Q: The target is the cupin domain of an (S)-ureidoglycine aminohydrolase family protein from Pseudomonadota: MSQIKIEHNPSEERLQELGVSGWEIWEKEVSKFPIDFDETECAYVLDGEILVTPAGGEPVRILPGDLVVFPAGLDSQWEVVKPLRKHYSYDFPDGI

The starting binder is a nanobody, numbered sequentially along its chain: QVQLVESGGGLVQAGDSLRVSCAGSGFFSRLRLVGWFRQAPGKEREFVASISRSGKTNYADSVRGRFTISRDNAESMMYLQMNSLKPEDTAVYYCAAADFYTSDYDNPELYDYWGQGTQVTVSS

Predicted complex (target, then binder):
Amino acid sequence: MSQIKIEHNPSEERLQELGVSGWEIWEKEVSKFPIDFDETECAYVLDGEILVTPAGGEPVRILPGDLVVFPAGLDSQWEVVKPLRKHYSYDFPDGI
Amino acid sequence: QVQLVESGGGLVQAGDSLRVSCAGSGFFSRLRLVGWFRQAPGKEREFVASISRSGKTNYADSVRGRFTISRDNAESMMYLQMNSLKPEDTAVYYCAAADFYTSDYDNPELYDYWGQGTQVTVSS
């Protein structure tokens, strides 16, 4: 089972090659809730801060400028620490 | 911008079947969780059923075995087949959707998109 993957502050060229600006936007206020991934999601955080805790694992902190892969099969508890704005996609290119 | 519109409500007799539909627009096929809630007069809105994009379903105990939720991502539709209807199923039925899947599927606060509702009335 893959872990959460984080690429910090990828270049604008890389983001353009991946097509991130065309991905959907999701926003969430300060809150706590579970997210369970049945499909792999790639996300790029524009603003905010979250702590994502895999079931049985340690919290992972995710910040603006992070390009993140949440693998299929991940069951997690989310804490939105600062209001979140992120791009996300389930249909993203290979190489992430 | 997802818009949800319910249809198919009506008046039926106890024991009858009825199918309600939810038509989605926008990026409906990308929504990880869609479902039905209902609200009877003087009662709180309650969870009925949910279905994930991959087809995982959950049902409230009160409807399990009688109701079936389904979804057609290609047509941007969700359905609730309601069999063996009882007077206590009388309510306004709301279609709802969220951008993510959650094990808290029965918490209406986690759903981002809502329809206006369709009335289902079951006479005894």

Where do they meet?

A: Every structure and outcome here is computed, and none is measured. The target's strands supply aromatic and nonpolar surface at W26, F33, P34, I35 and Y88, alongside E24, E27, K28, D36 and S89. Its loops add Y90 and the acidic D38, E39 and D91.

On the binder, R30 in CDR1 forms a salt bridge with target E24, while R32 and CDR2's R53 pair with E39. In CDR3, F100 rests against target W26, F33 and I35, and Y101 hydrogen-bonds to D36, backbone to backbone. Each mutant is compared with the incumbent, the best design so far.

Q: How does binding shift, if at all, with R30Y?

A: The prediction shifts sharply downward. Tyrosine cannot keep the salt bridge to target E24, but the mutant has no reliably modelled position on the target, so the cause is uncertain.

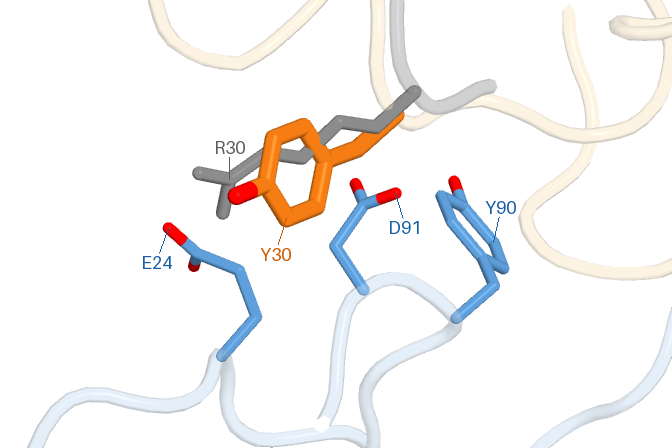
R30Y near target E24, Y90 and D91, with the old side chain gray, the new one orange and target residues blue. In every panel, a dashed line is a polar contact in that particular model; some don't hold up in repeat predictions, and the text doesn't count them.

Q: Would R30Y+D99P hurt how the binder sticks?

A: No, it is predicted to help, and this becomes the incumbent. Y30 lies against target E24, Y88, S89 and Y90 and hydrogen-bonds to S89. In CDR3, P99 keeps the aspartate's contact with W26, adding Y88 and a backbone hydrogen bond to Y90. Binder D112 also reaches W26, while S103 loses a hydrogen bond to D36.

Since R30Y alone fares badly, the tyrosine seems to depend on the proline, which may stiffen the loop and suit its aromatic neighbors. D99P is not tested alone.

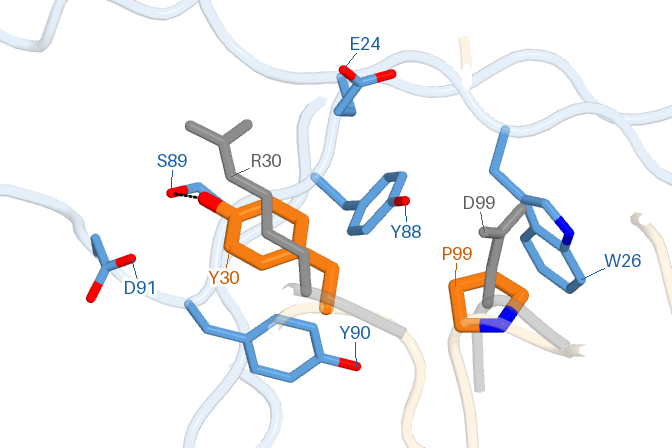
R30Y+D99P with target E24, W26, Y88, S89, Y90 and D91.

Q: Does D104E retain, exceed or fall short of the incumbent's binding?

A: It exceeds it in the prediction and is carried forward. This CDR3 residue keeps its charge and still leans on target P34. Farther off, binder Y30 gains a hydrogen bond to D91. The longer side chain may let the binder settle differently, but the local contacts don't explain the gain.

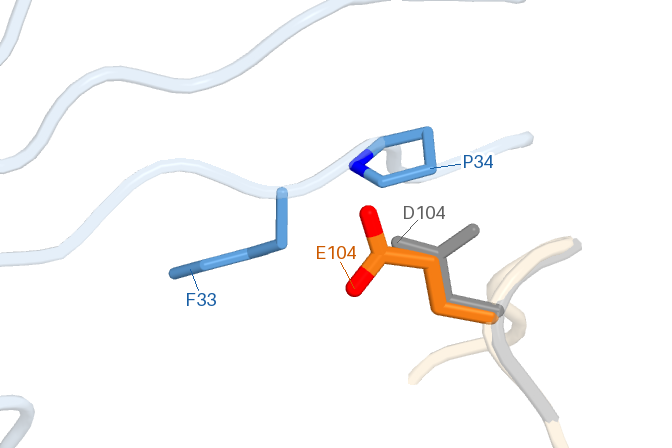
D104E beside target F33 and P34.

Q: Is F27Q+F100L an upgrade?

A: No, it's a large predicted downgrade. In CDR1, Q27 stays against target E24 and adds a hydrogen bond. L100 keeps W26 and I35 but loses F33. Leucine may fill this aromatic patch less well, though either edit could be responsible.

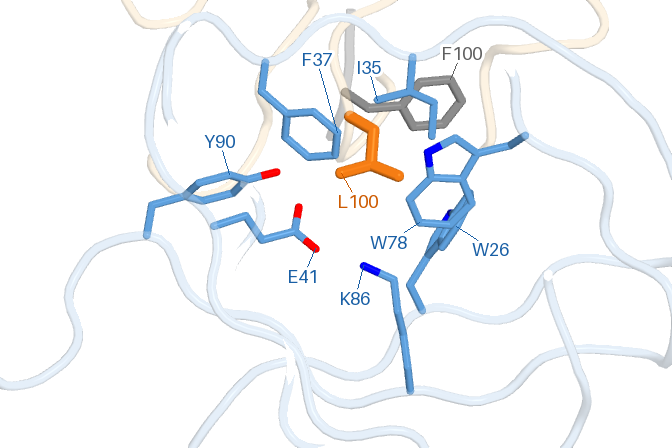
F100L among target W26, I35, F37, E41, W78, K86 and Y90.

Q: What consequence does F100R have?

A: Predicted binding becomes weaker. Arginine keeps target W26 and I35, trades F33 for F37 and forms a salt bridge with E41. It also comes close to the positive K86. That repulsion, and the cost of putting a charge among nonpolar residues, probably outweigh the new bridge.

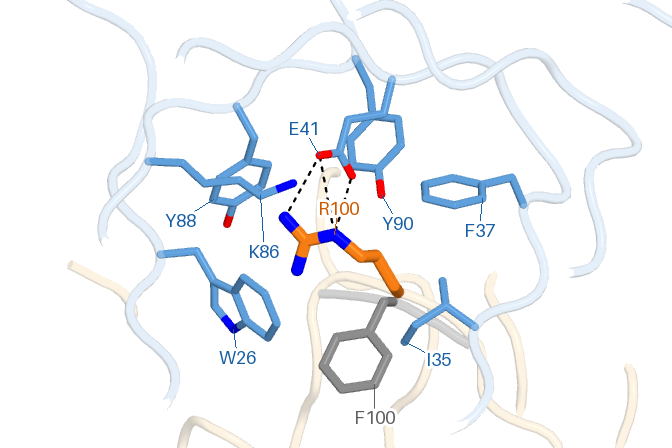
F100R with target W26, I35, F37, E41 and K86.

Q: Which way does binding move with R32N+Y101N?

A: Downward, by the prediction. N32 stays against target Y90 and hydrogen-bonds to it, but the salt bridge to E39 is gone. N101 preserves the backbone bond to D36, which needs no particular side chain. Binder Y30 shifts toward W23 and Y88, releasing S89, Y90 and D91. The lost charge is a plausible cause, but the edits aren't separated.

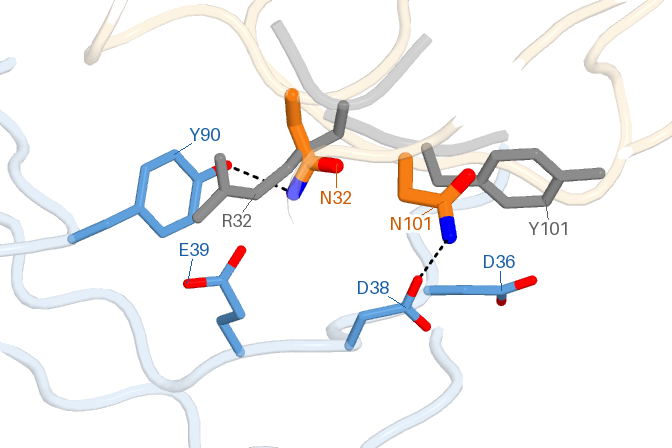
R32N+Y101N near target D36, D38, E39 and Y90.

Q: Would R32Y hurt?

A: Yes, it's predicted to hurt badly. Tyrosine touches target D38, E39 and Y90 and hydrogen-bonds to both acids, and binder R53 and S54 find new partners. Yet the salt bridge from position 32 disappears, and Y30 loses Y90 and D91. Neutral hydrogen bonds seem a poor substitute for a positive charge beside this acidic loop.

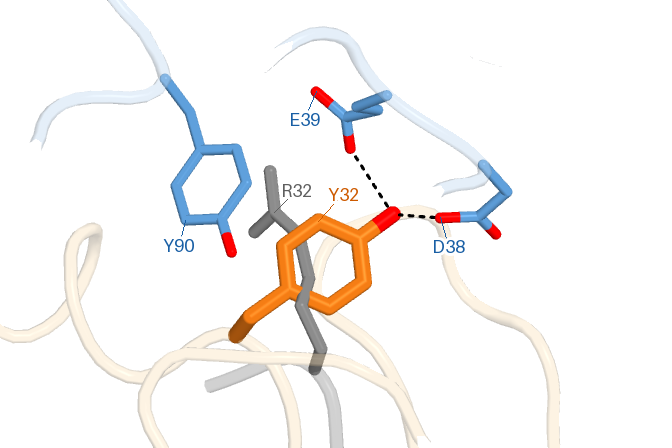
R32Y facing target D38, E39 and Y90.

Q: How does E104Y measure up to the incumbent?

A: It is predicted to fall far short. Glutamate rests on target P34, whereas the tyrosine mutant yields no trustworthy bound arrangement. Added bulk or lost charge could matter, but there are no contacts to decide between them.

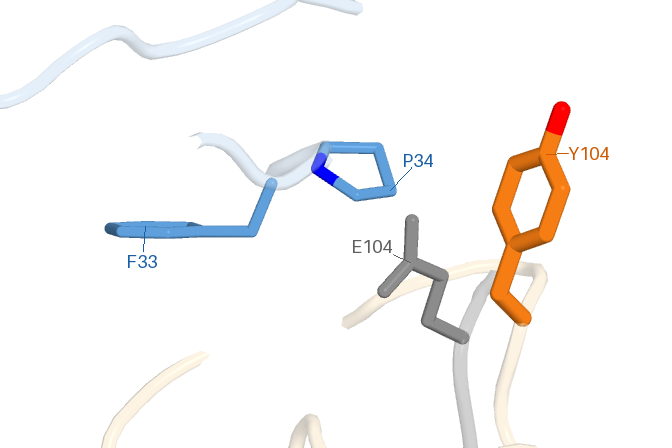
E104Y next to target F33 and P34.

Q: Is P99A+E109Q an improvement?

A: No, it's a predicted step down. Alanine only grazes target W26, Y88 and Y90, giving up proline's close fit to Y88 and its backbone bond to Y90. CDR3 position 109 merely brushes K28 before and after. That points toward the lost proline, without isolating it.

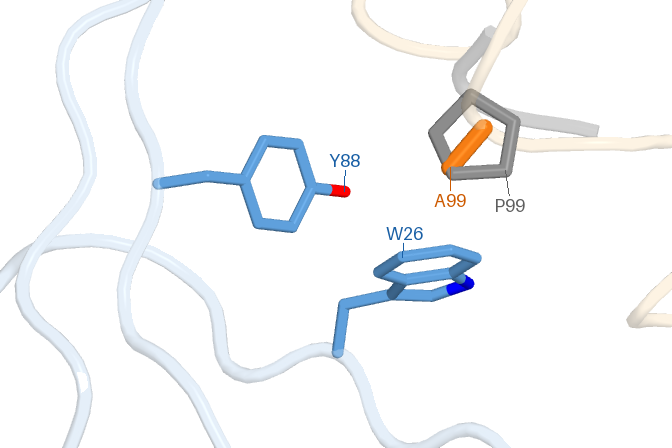
P99A beside target W26 and Y88.

Q: What does S54E+Y113F do to binding?

A: Predicted binding becomes stronger, making this the incumbent. In CDR2, S54 only skims target D38, while E54 presses against it despite their like charges. At the end of CDR3, F113 loses the tyrosine's faint contact with Y88. Binder R32 sits more closely against E39, which may help, but the contacts don't readily explain the gain, and neither edit can be credited alone.

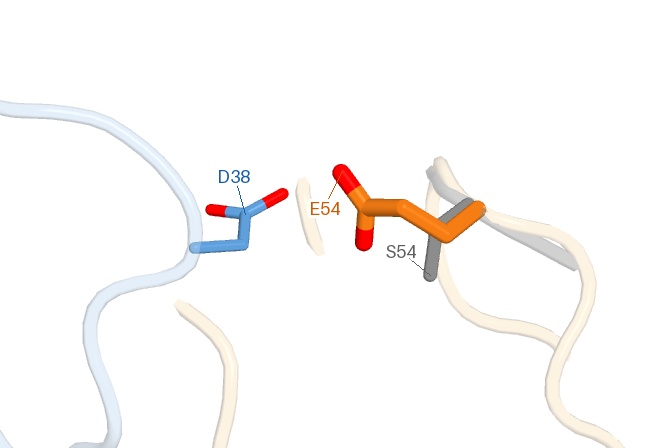
S54E next to target D38.

Q: How does binding shift with F100Y+Y101F?

A: It is predicted to drop. Y100 keeps target W26 and I35, reaches F37 and hydrogen-bonds to E41 and K86. F101 retains the backbone bond to D36. The extra contacts don't account for a loss. Burying the new hydroxyl may be costly, or the one removed from 101 may matter.

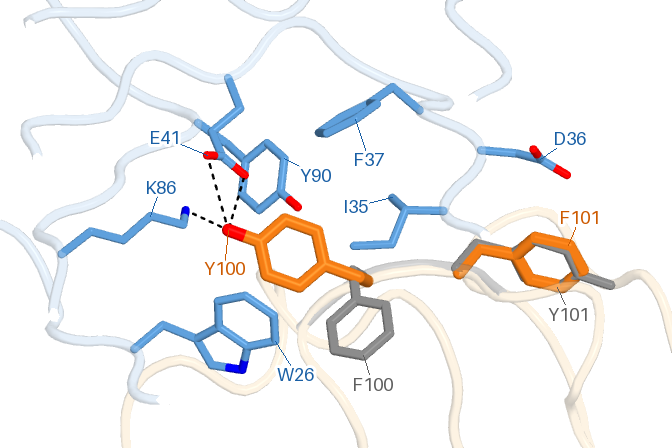
F100Y+Y101F with target W26, I35, D36, F37, E41 and K86.

Q: Would R32Q+D112Y weaken the binder's hold?

A: Yes, the predicted loss is large. In the incumbent, R32 bridges to both target D38 and E39, whereas glutamine keeps only Y90. CDR3's D112 hydrogen-bonds to W26 and pairs with K28. Tyrosine still touches W26 but swaps those bonds for one to E27. Binder Y30 also loses E24, Y88 and its bond to S89. Removing complementary charges on both loops probably unsettles the interface.

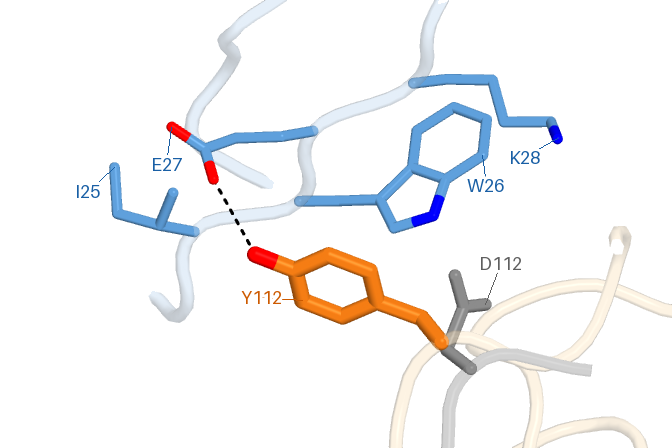
D112Y along target I25, W26, E27 and K28.

Q: Does Y30S+S52R match, beat or trail the incumbent?

A: It trails by a wide predicted margin. Serine hardly reaches target Y88 and Y90, and the tyrosine's broad contact and bonds to S89 and D91 vanish. CDR2 position 52, previously with no lasting contact, now forms salt bridges with D36 and D38. Binder Y101 gains contacts around those acids, while D112 loses its bridge to K28. The new charge pairs apparently cannot make up for these losses.

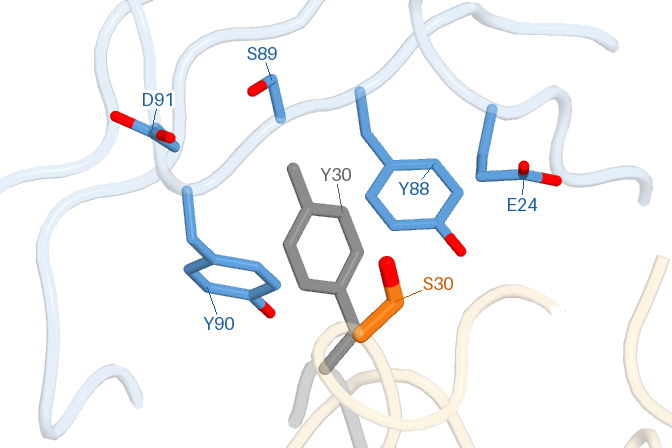
Y30S with target E24, Y88, S89, Y90 and D91.

Q: Is R32H+L110M an upgrade?

A: No, the prediction is a steep downgrade. Histidine, shorter and mostly neutral, keeps target Y90 but loses D38 and E39. In CDR3, M110 touches F33 just as leucine does. Binder F100 gains E41, Y88 and Y90, while Y30 slips from E24, Y88 and S89. Every replacement of R32 disturbs Y30, suggesting that the arginine also helps position CDR1.

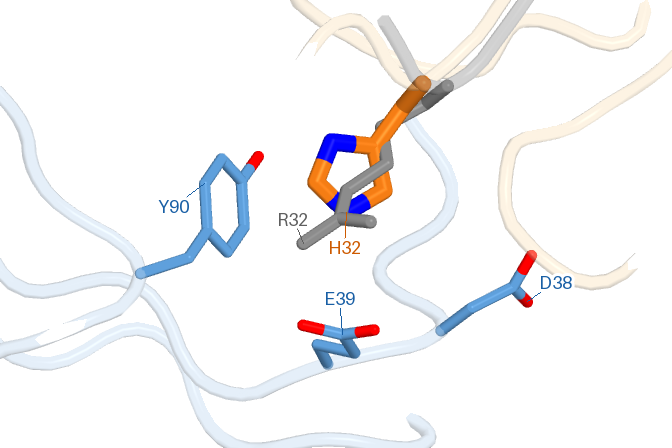
R32H near target D38, E39 and Y90.

Q: What follows from Y30S+P99D?

A: Predicted binding becomes much weaker. S30 has no persistent contact with the target. D99 touches and hydrogen-bonds to target Y88, but loses W26 and the backbone bond to Y90. Binder R32 also loosens against E39. This fits the idea that Y30 and P99 together cover the surface around Y88 and Y90.

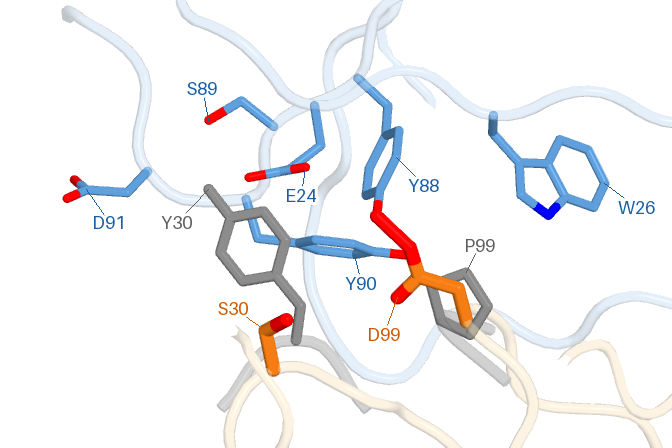
Y30S+P99D with target E24, W26, Y88, S89, Y90 and D91.

Q: Where does F100L+Y101F move binding?

A: Far downward in the prediction. Leucine touches target W26 and I35, as phenylalanine does in the incumbent, and F101 keeps the backbone bond while resting against D36. Elsewhere, binder Y30 loosens from S89 and loses D91, and E54 nears the like-charged E39. Both mutants containing L100 fare badly, hinting that the ring matters, though each carries another edit.

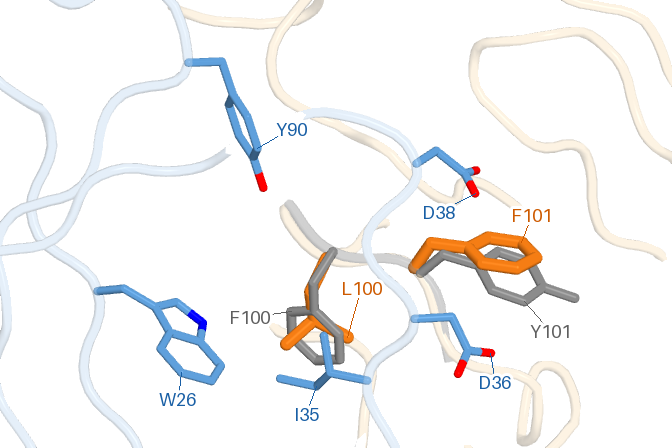
F100L+Y101F among target W26, I35, D36, D38 and Y90.

Q: Which design is best overall?

A: The one carrying R30Y+D99P+D104E+S54E+Y113F, predicted to bind far better than the start, with a confidently modelled interface: QVQLVESGGGLVQAGDSLRVSCAGSGFFSYLRLVGWFRQAPGKEREFVASISREGKTNYADSVRGRFTISRDNAESMMYLQMNSLKPEDTAVYYCAAAPFYTSEYDNPELYDFWGQGTQVTVSS

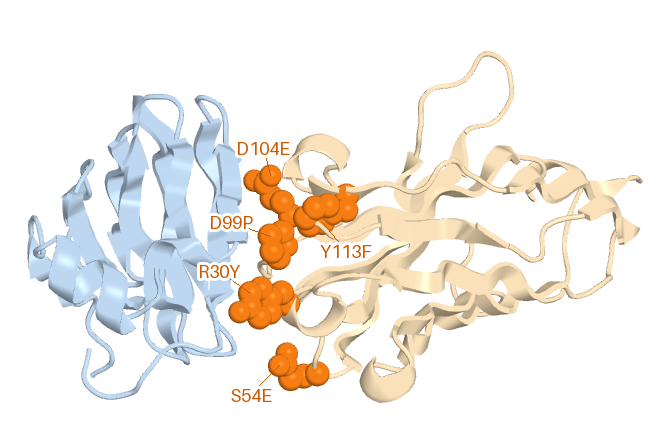
The final complex, with the target pale blue, the binder pale orange and side chains that differ from the start as orange spheres.

Q: What does this target want from a binder?

A: The predictions favor tyrosine at binder position 30 together with proline at 99, covering target Y88 and Y90, with the tyrosine bonding to S89 and D91. They favor arginine at 32 against the acidic D38 and E39, and phenylalanine at 100 against W26 and I35. At 104, beside P34, glutamate does better than aspartate and far better than tyrosine. Binder Y101 contributes a backbone bond to D36, and D112 complements W26 and K28, though neither is changed alone. E54 and F113 are supported only as a pair.

The predictions argue against removing the charge at 32, putting a charge at 100, shrinking Y30 or P99, and introducing Y30 without P99. New hydrogen bonds and salt bridges do not reliably pay for disturbing those positions.